Scientist: How does a binder grip a site where greasy helical side chains adjoin an exposed strand edge and several charges? The target is an anti-sigma factor antagonist from Geodermatophilaceae.

Target sequence: MVRVVTDLLLAEPGLRRLRLDARGVGYLNSAGISVLVQLEKLGRPRGVDLVLVDPPPAVTRPLQASGLWPRFAVEEAPGS

Starting minibinder, 91 residues: HIKKLVLAALLLAKLFAKASNGRPMTLKITLEDEDGKTLYTIVIELEPDEDDDDDDDDGYKNFTVTIRITPGDDPAKEQTFKFKFRVKLNN

A model of the two together, with the target as the first chain:
Amino acid sequence: MVRVVTDLLLAEPGLRRLRLDARGVGYLNSAGISVLVQLEKLGRPRGVDLVLVDPPPAVTRPLQASGLWPRFAVEEAPGS
Amino acid sequence: HIKKLVLAALLLAKLFAKASNGRPMTLKITLEDEDGKTLYTIVIELEPDEDDDDDDDDGYKNFTVTIRITPGDDPAKEQTFKFKFRVKLNN
Repeated sequence: MVRVVTDLLLAEPGLRRLRLDARGVGYLNSAGISVLVQLEKLGRPRGVDLVLVDPPPAVTRPLQASGLWPRFAVEEAPGS
Repeated sequence: HIKKLVLAALLLAKLFAKASNGRPMTLKITLEDEDGKTLYTIVIELEPDEDDDDDDDDGYKNFTVTIRITPGDDPAKEQTFKFKFRVKLNN
């Protein structure tokens, strides 16, 4: 299922960047973190950059704890 | 074309319903081209169905997801899709 989701999103014609704003997410388990990791991994060979926009602690903490945080591009939401 | 994005958003919502242990959530995805121009904005609003947790010890939970997809940066072209689904939670 994760691969199907990533393939559908990454197949968008002309896509170069996928910005993910998860500020409305209060908790993710390891399976949810794996979705983010797969998006980053599968996007890279397709020339698609995953960017996390103002990621909340529910995202940042598990990525930091697993040592995967440095793989992700992070930006502030515009106007914040 | 937009049907594929709706399907992707729905499947993502199902994954996150399980991954968030049934908590409500909002996720916003912006798809951009190489010039930074918005191709689509996708907003996924996941809510557990109203507080009716009396259907109960089989571990399933019902949700309503609202998917809003906006082509480009034109809010007048936003399309809204609603789905109901249930998932088994692993708590």

Colleague: In the model, the binder's first helix lies against target leucines and valines, while its first strand pairs with the target backbone between Arg16 and Gly24. Every structure and effect on binding here comes from computation rather than experiment. Each step makes replacements in the template, the best design so far.

Scientist: Does N21G+T70I+Q79R make the association less stable?

Colleague: No, predicted stability is about the same. Removing the binder's Asn21 side chain loosens its contact with target Tyr27, apparently at little cost. The other two positions have no lasting target contact.

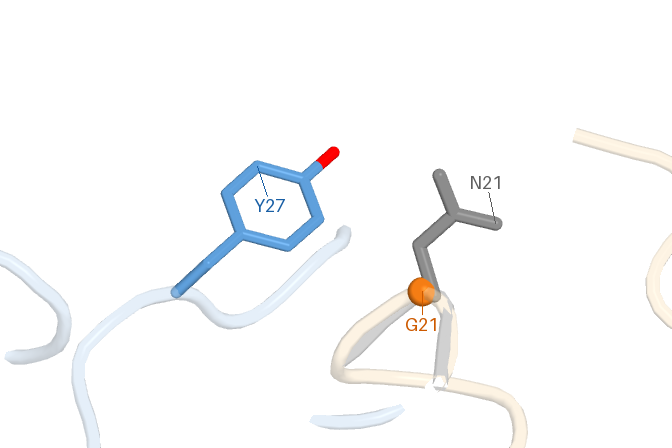
N21G beside target Tyr27, with the old side chain gray, the new one orange and target residues blue. Throughout, dashed lines are the polar contacts of just the one model drawn; some don't hold up in repeat predictions, and the text doesn't count them.

Scientist: How does predicted affinity change with K4M+E34P+L39I?

Colleague: It holds steady. Binder Met4 and Pro34 inherit the contacts with target Leu8 and Arg16. Binder Ile39 settles against target Glu12, which the leucine only grazed.

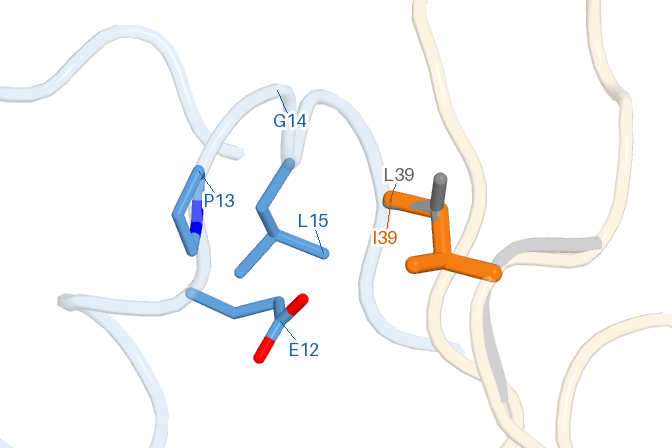
L39I with target Glu12, Pro13, Gly14 and Leu15.

Scientist: Does A8I+L31E+D33G hurt binding?

Colleague: No, predicted binding is essentially unchanged. Binder Ile8 still meets target Leu8 and Leu9, and Gly33 stays peripheral. Binder Glu31 brings a like charge near target Glu12 but preserves leucine's contacts with target Glu12, Leu15 and Leu18, which may explain the tolerance.

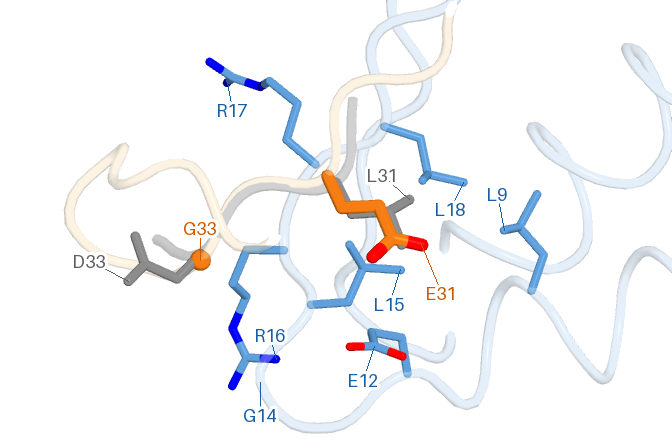
L31E and D33G near target Glu12, Leu15, Arg16 and Leu18.

Scientist: Imagine the template with L5K+L12W+N21T. How would affinity compare?

Colleague: It is expected to be comparable. Binder Lys5 forms a salt bridge with target Glu12, Thr21 retains target Tyr27, and Trp12 reaches beyond target Val5 to Leu9, Val35 and Leu39. Other contacts near the binder's N-terminus fade, possibly offsetting those gains.

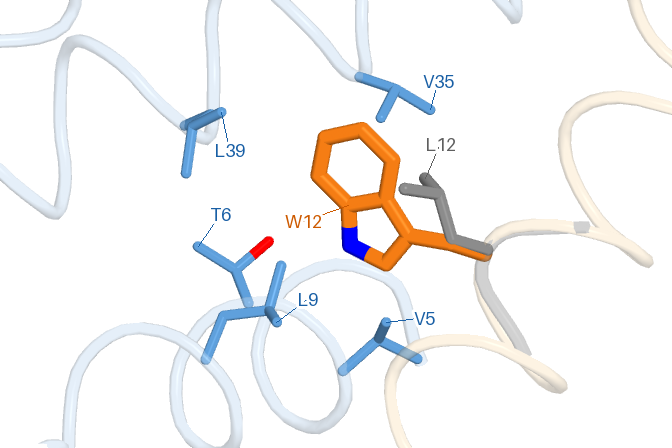
L12W among target Val5, Leu9, Val35 and Leu39.

Scientist: Is the effect of K4G+A8S+P24V positive, negative or null?

Colleague: Null, by prediction. Binder Gly4 and Ser8 cover less of target Leu8 and Leu9, while binder Val24 meets target Val25. Backbone pairing shifts too, with a hydrogen bond to target Gly24 lost and one to Gly26 gained.

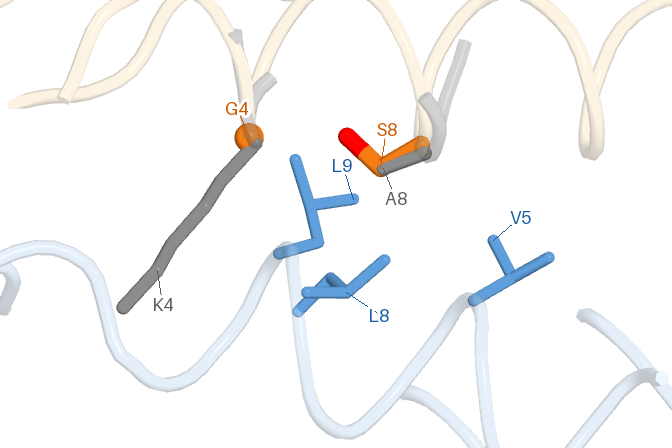
A8S and K4G beside target Val5, Leu8 and Leu9.

Scientist: Does F16K+A19Q+I29W destabilize the complex?

Colleague: Yes, the modelled association becomes less stable, so the starting template stays. Binder Phe16 covered target Leu28 and Val35, a greasy patch that charged lysine largely abandons. Binder Gln19 hydrogen-bonds to the target Tyr27 backbone, and Trp29 extends to target Leu39 and Leu50. Losing the ring could outweigh these additions, or their bulk could itself be unwelcome.

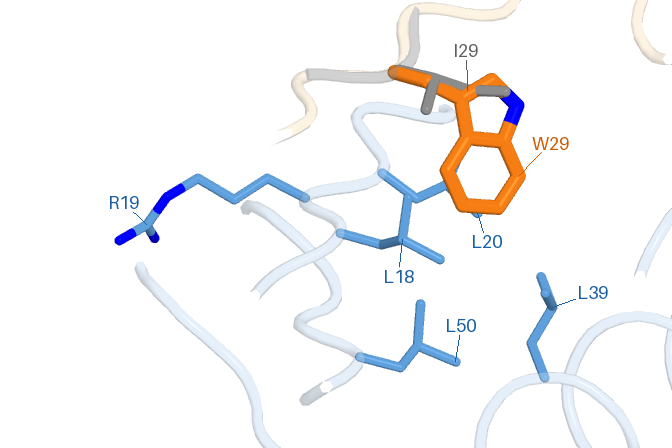
I29W with target Leu18, Leu20, Leu39 and Leu50.

Scientist: Describe the change in predicted affinity from F16L+R23E+L27F.

Colleague: It stays level. Binder Leu16 only brushes target Leu28, but binder Leu12 picks up target Val35, perhaps compensating. Binder Glu23 lets go of target Tyr27, while Phe27 maintains leucine's nonpolar contact with target Leu20 and Ala22.

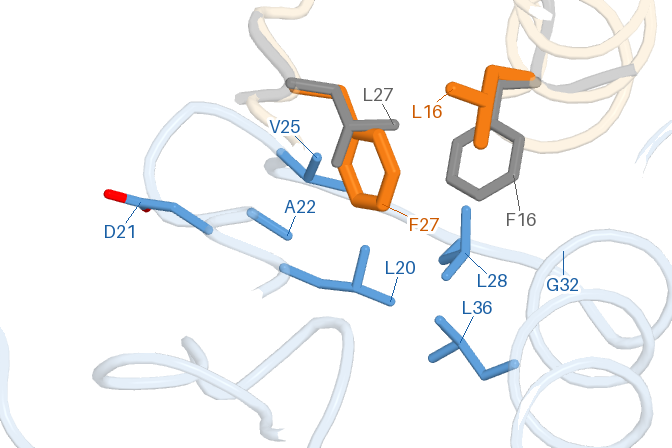
L27F and F16L near target Leu20, Ala22 and Leu28.

Scientist: Is L5I+P24Y+I29P harmful to binding?

Colleague: No, computed binding hardly moves. Binder positions 5 and 24 remain marginal. Binder Pro29 keeps target Leu20 but loses Leu18. Proline often disrupts strands, yet the backbone hydrogen bonds to the target come from its neighbours and survive.

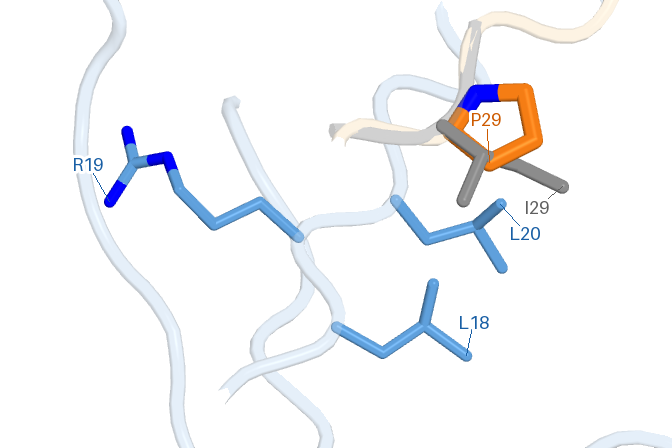
I29P beside target Leu18, Arg19 and Leu20.

Scientist: Suppose only E32S+E34D+Y40R separates a design from the template. How do they compare?

Colleague: Their predicted affinities are similar. Binder Ser32 gives up salt bridges with target Arg17 and Arg19, but hydrogen-bonds to Arg19 and keeps the backbone pairing. Binder Asp34 stays against target Arg16, and Arg40 adds a salt bridge to target Glu12. The exchanges may cancel.

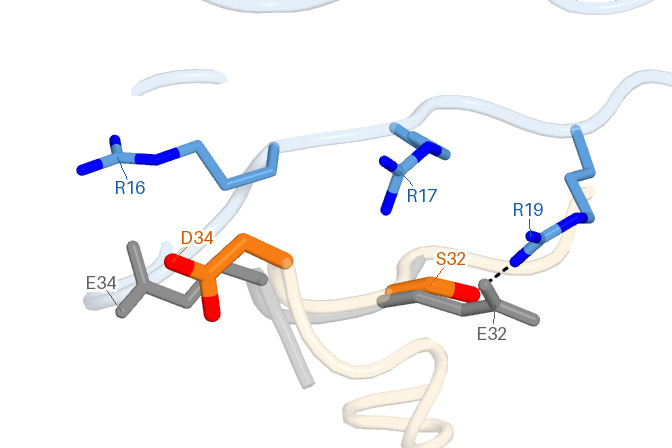
E32S and E34D with target Arg16, Arg17 and Arg19.

Scientist: Is A9G+V87A+K88R positive, negative or null for affinity?

Colleague: The predicted effect is null. None of these binder positions has a persistent target contact, before or after.

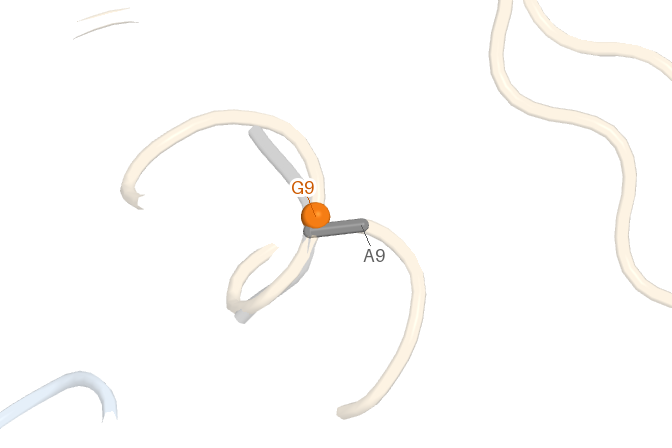
A9G, with no target residue close enough to draw.

Scientist: Does S20V+E32V+Y40K make the association less stable?

Colleague: No, it is predicted to become more stable, and this design becomes the template. Binder Lys40 adds a salt bridge where tyrosine simply rested against target Glu12. Binder Val32 loses glutamate's salt bridges but retains the backbone pairing and contact with target Arg19. Binder Val20 skims target Val25 and Tyr27, and the helix gains contacts with target Val4, Leu9 and Val35.

Valine's preference for strands may help at position 32. Arg40 made the same salt bridge without a net gain, so the credit belongs to the combination.

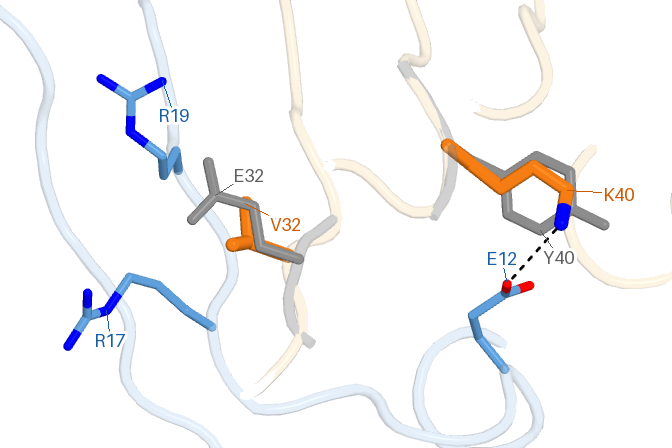
E32V and Y40K with target Glu12, Arg17 and Arg19.

Scientist: What happens to predicted affinity with V20T+N21G+K82T?

Colleague: It holds steady. Binder Thr20 is as peripheral as valine, Gly21 again loosens the hold on target Tyr27, and position 82 makes no stable contact.

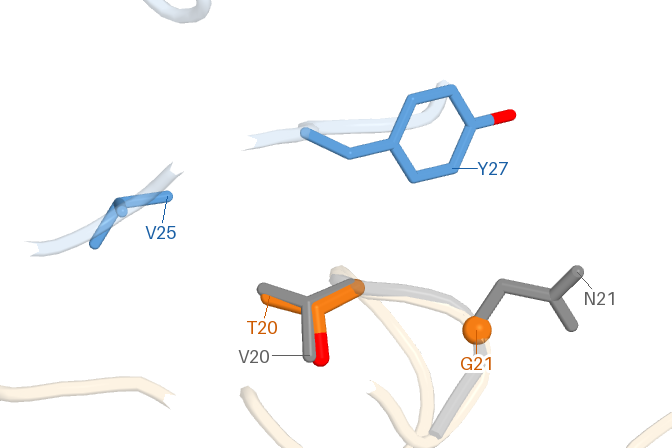
V20T and N21G near target Val25 and Tyr27.

Scientist: Does F16L+K18N+A19I hurt binding?

Colleague: Yes, the prediction is weaker binding. Binder positions 18 and 19 keep their backbone bonds to target Asn29, and Ile19 adds contacts with target Leu28, Ala31, Gly32 and Val35. But binder Leu16 disengages, and the helix loses its recently gained contacts. F16L was tolerated earlier, so a larger residue 19 may be displacing the helix, though nothing isolates it.

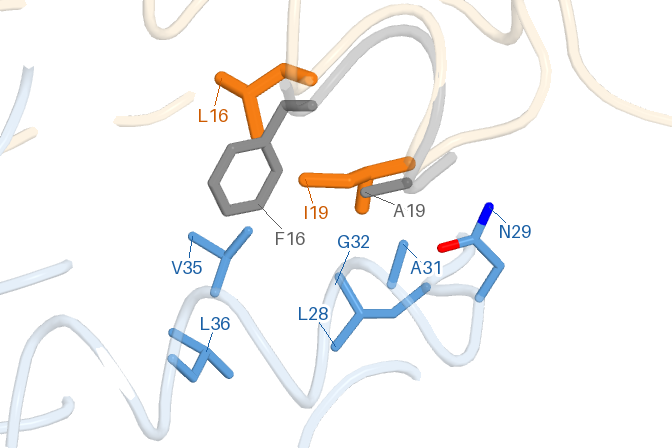
A19I and F16L near target Leu28, Asn29, Gly32 and Val35.

Scientist: Picture the template carrying L27H+L31I+L39Q. How would its affinity compare?

Colleague: The predicted affinity is far lower. Binder Ile31 keeps target Leu15 but loses Glu12 and Leu18. Binder Gln39 withdraws from target Glu12, Gly14 and Leu15, where leucine sits in this template. Binder His27 still meets target Leu20 and Ala22, but puts polar atoms against nonpolar ones. Any of these could contribute.

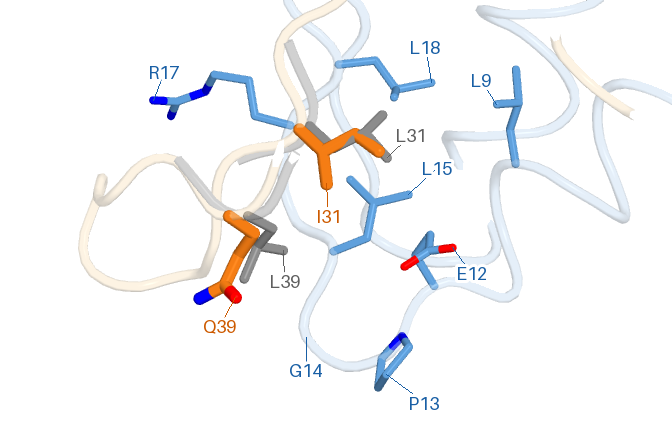
L31I and L39Q near target Glu12, Gly14, Leu15 and Leu18.

Scientist: Is the effect of H1S+Y60W+V87A positive, negative or null?

Colleague: Positive, as computed, and this becomes the template. None of these binder positions engages the target steadily in either design, so contacts don't explain the gain. V87A also appeared in a neutral step.

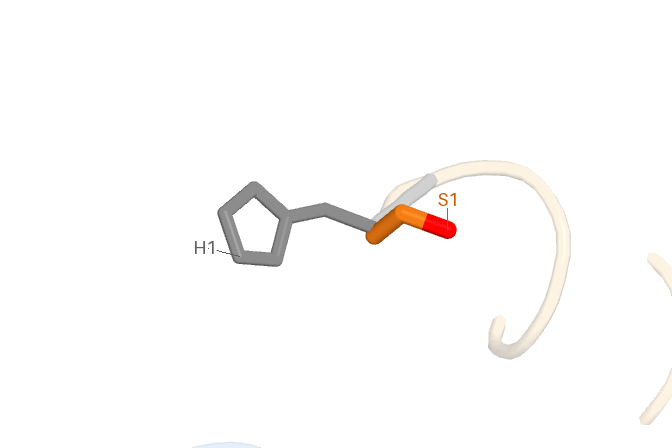
H1S, with no target residue near enough to show.

Scientist: Does K4R+E45K+D49M leave the complex less stable?

Colleague: No, modelled stability is much the same. Binder Arg4 adds a hydrogen bond to the target Leu8 backbone, contact with Ala11 and a salt bridge to Glu12. Meanwhile binder Lys40 sits less closely against that glutamate, so the two may compete. The other replacements make no lasting contact.

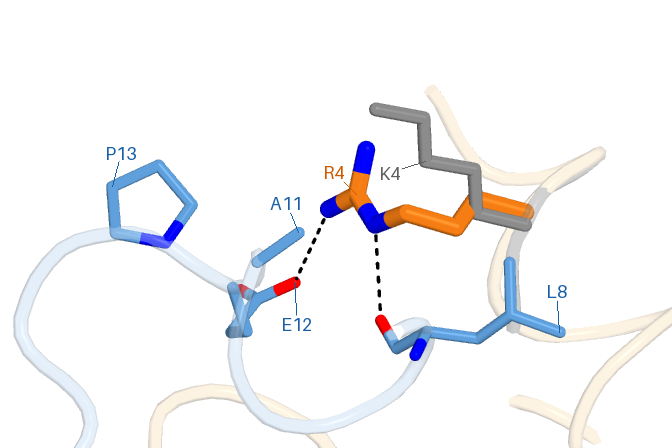
K4R with target Leu8, Ala11 and Glu12.

Scientist: Describe the change in predicted affinity with R23Q+L31F+L39F.

Colleague: It falls. Binder Gln23 releases target Tyr27, a loss tolerated before. Binder Phe31 additionally reaches target Leu9, while Phe39 trades target Glu12 for Gly14. The helix loses contact with target Val4, Leu9 and Val35, suggesting that the rings crowd it.

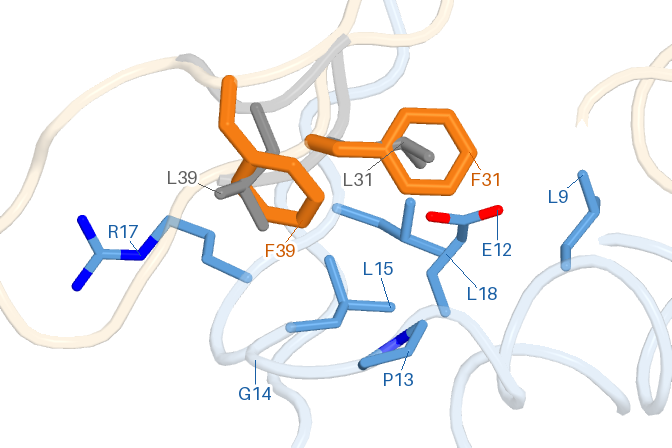
L31F and L39F near target Leu9, Glu12, Leu15 and Leu18.

Scientist: Does L15S+R23E+T30Y hurt binding?

Colleague: Yes, predicted binding suffers. Binder Leu15 lay against target Met1, Val2 and Val35, which small, polar serine scarcely reaches. That seems the likeliest cause, since R23E appeared in a neutral step and binder Tyr30 keeps its backbone bond to target Arg19 while adding side-chain contact.

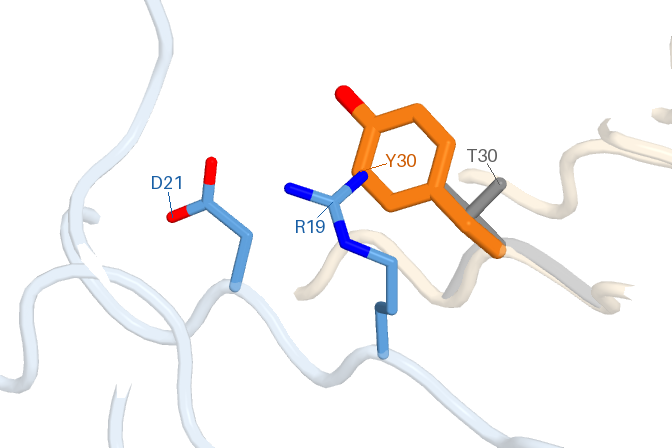
T30Y beside target Arg19 and Asp21.

Scientist: Imagine a version differing from the template by A8L+L31K+L39M. How would affinity compare?

Colleague: It is expected to be roughly unchanged. Binder Leu8 keeps alanine's partners, and Met39 retains target Glu12 and Leu15. Binder Lys31 preserves leucine's contacts, adding a salt bridge to target Glu12 and a hydrogen bond to the Leu9 backbone. With either charge tolerated at position 31, reach and shape seem to matter more.

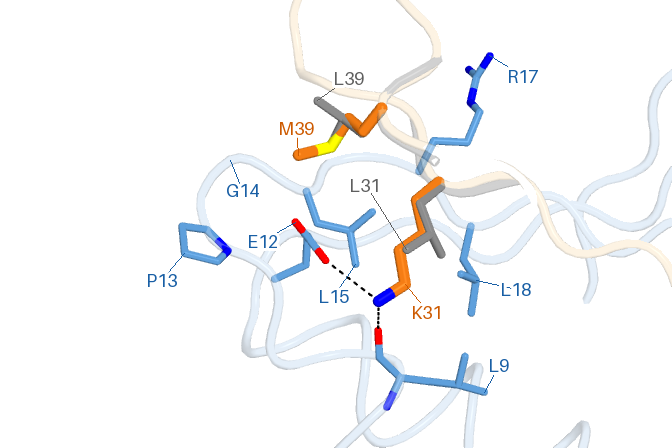
L31K and L39M with target Leu9, Glu12, Leu15 and Leu18.

Scientist: Which design is best overall?

Colleague: The one carrying S20V+E32V+Y40K and H1S+Y60W+V87A. It is predicted to bind far better than the start, with a confidently modelled interface.

Final sequence: SIKKLVLAALLLAKLFAKAVNGRPMTLKITLVDEDGKTLKTIVIELEPDEDDDDDDDDGWKNFTVTIRITPGDDPAKEQTFKFKFRAKLNN

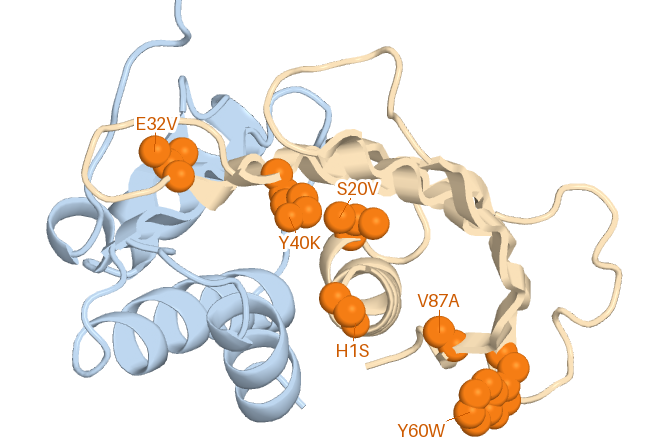
The final complex, with the target pale blue, the binder pale orange and side chains that differ from the start as orange spheres.

Scientist: What does this target want from a binder?

Colleague: The predictions favor a paired strand beside a nonpolar helix face. Binder positions 26, 28, 30 and 32 supply backbone hydrogen bonds. Between them, position 27 suits leucine or phenylalanine against target Leu20 and Ala22, and position 31 suits leucine or a long, flexible chain reaching target Leu15 and Leu18. Nearby, position 39 accepts leucine, isoleucine or methionine.

On the binder helix, the predictions favor leucines at 11, 12 and 15 over the target's N-terminal helix, Phe16 against target Leu28 and Val35, and a small Ala19 beside target Asn29. Binder Lys40 opposite target Glu12, together with Val32 and Val20, belongs to a favored combination, although extra salt bridges do not reliably raise predicted affinity.

The replacements to treat warily, all seen only in combinations, are polar residues at binder positions 15, 16, 27 and 39, larger ones at 19, tryptophan at 29, isoleucine at 31, and phenylalanines at 31 and 39 together. The predictions favor preserving the nonpolar fit over simply adding contacts.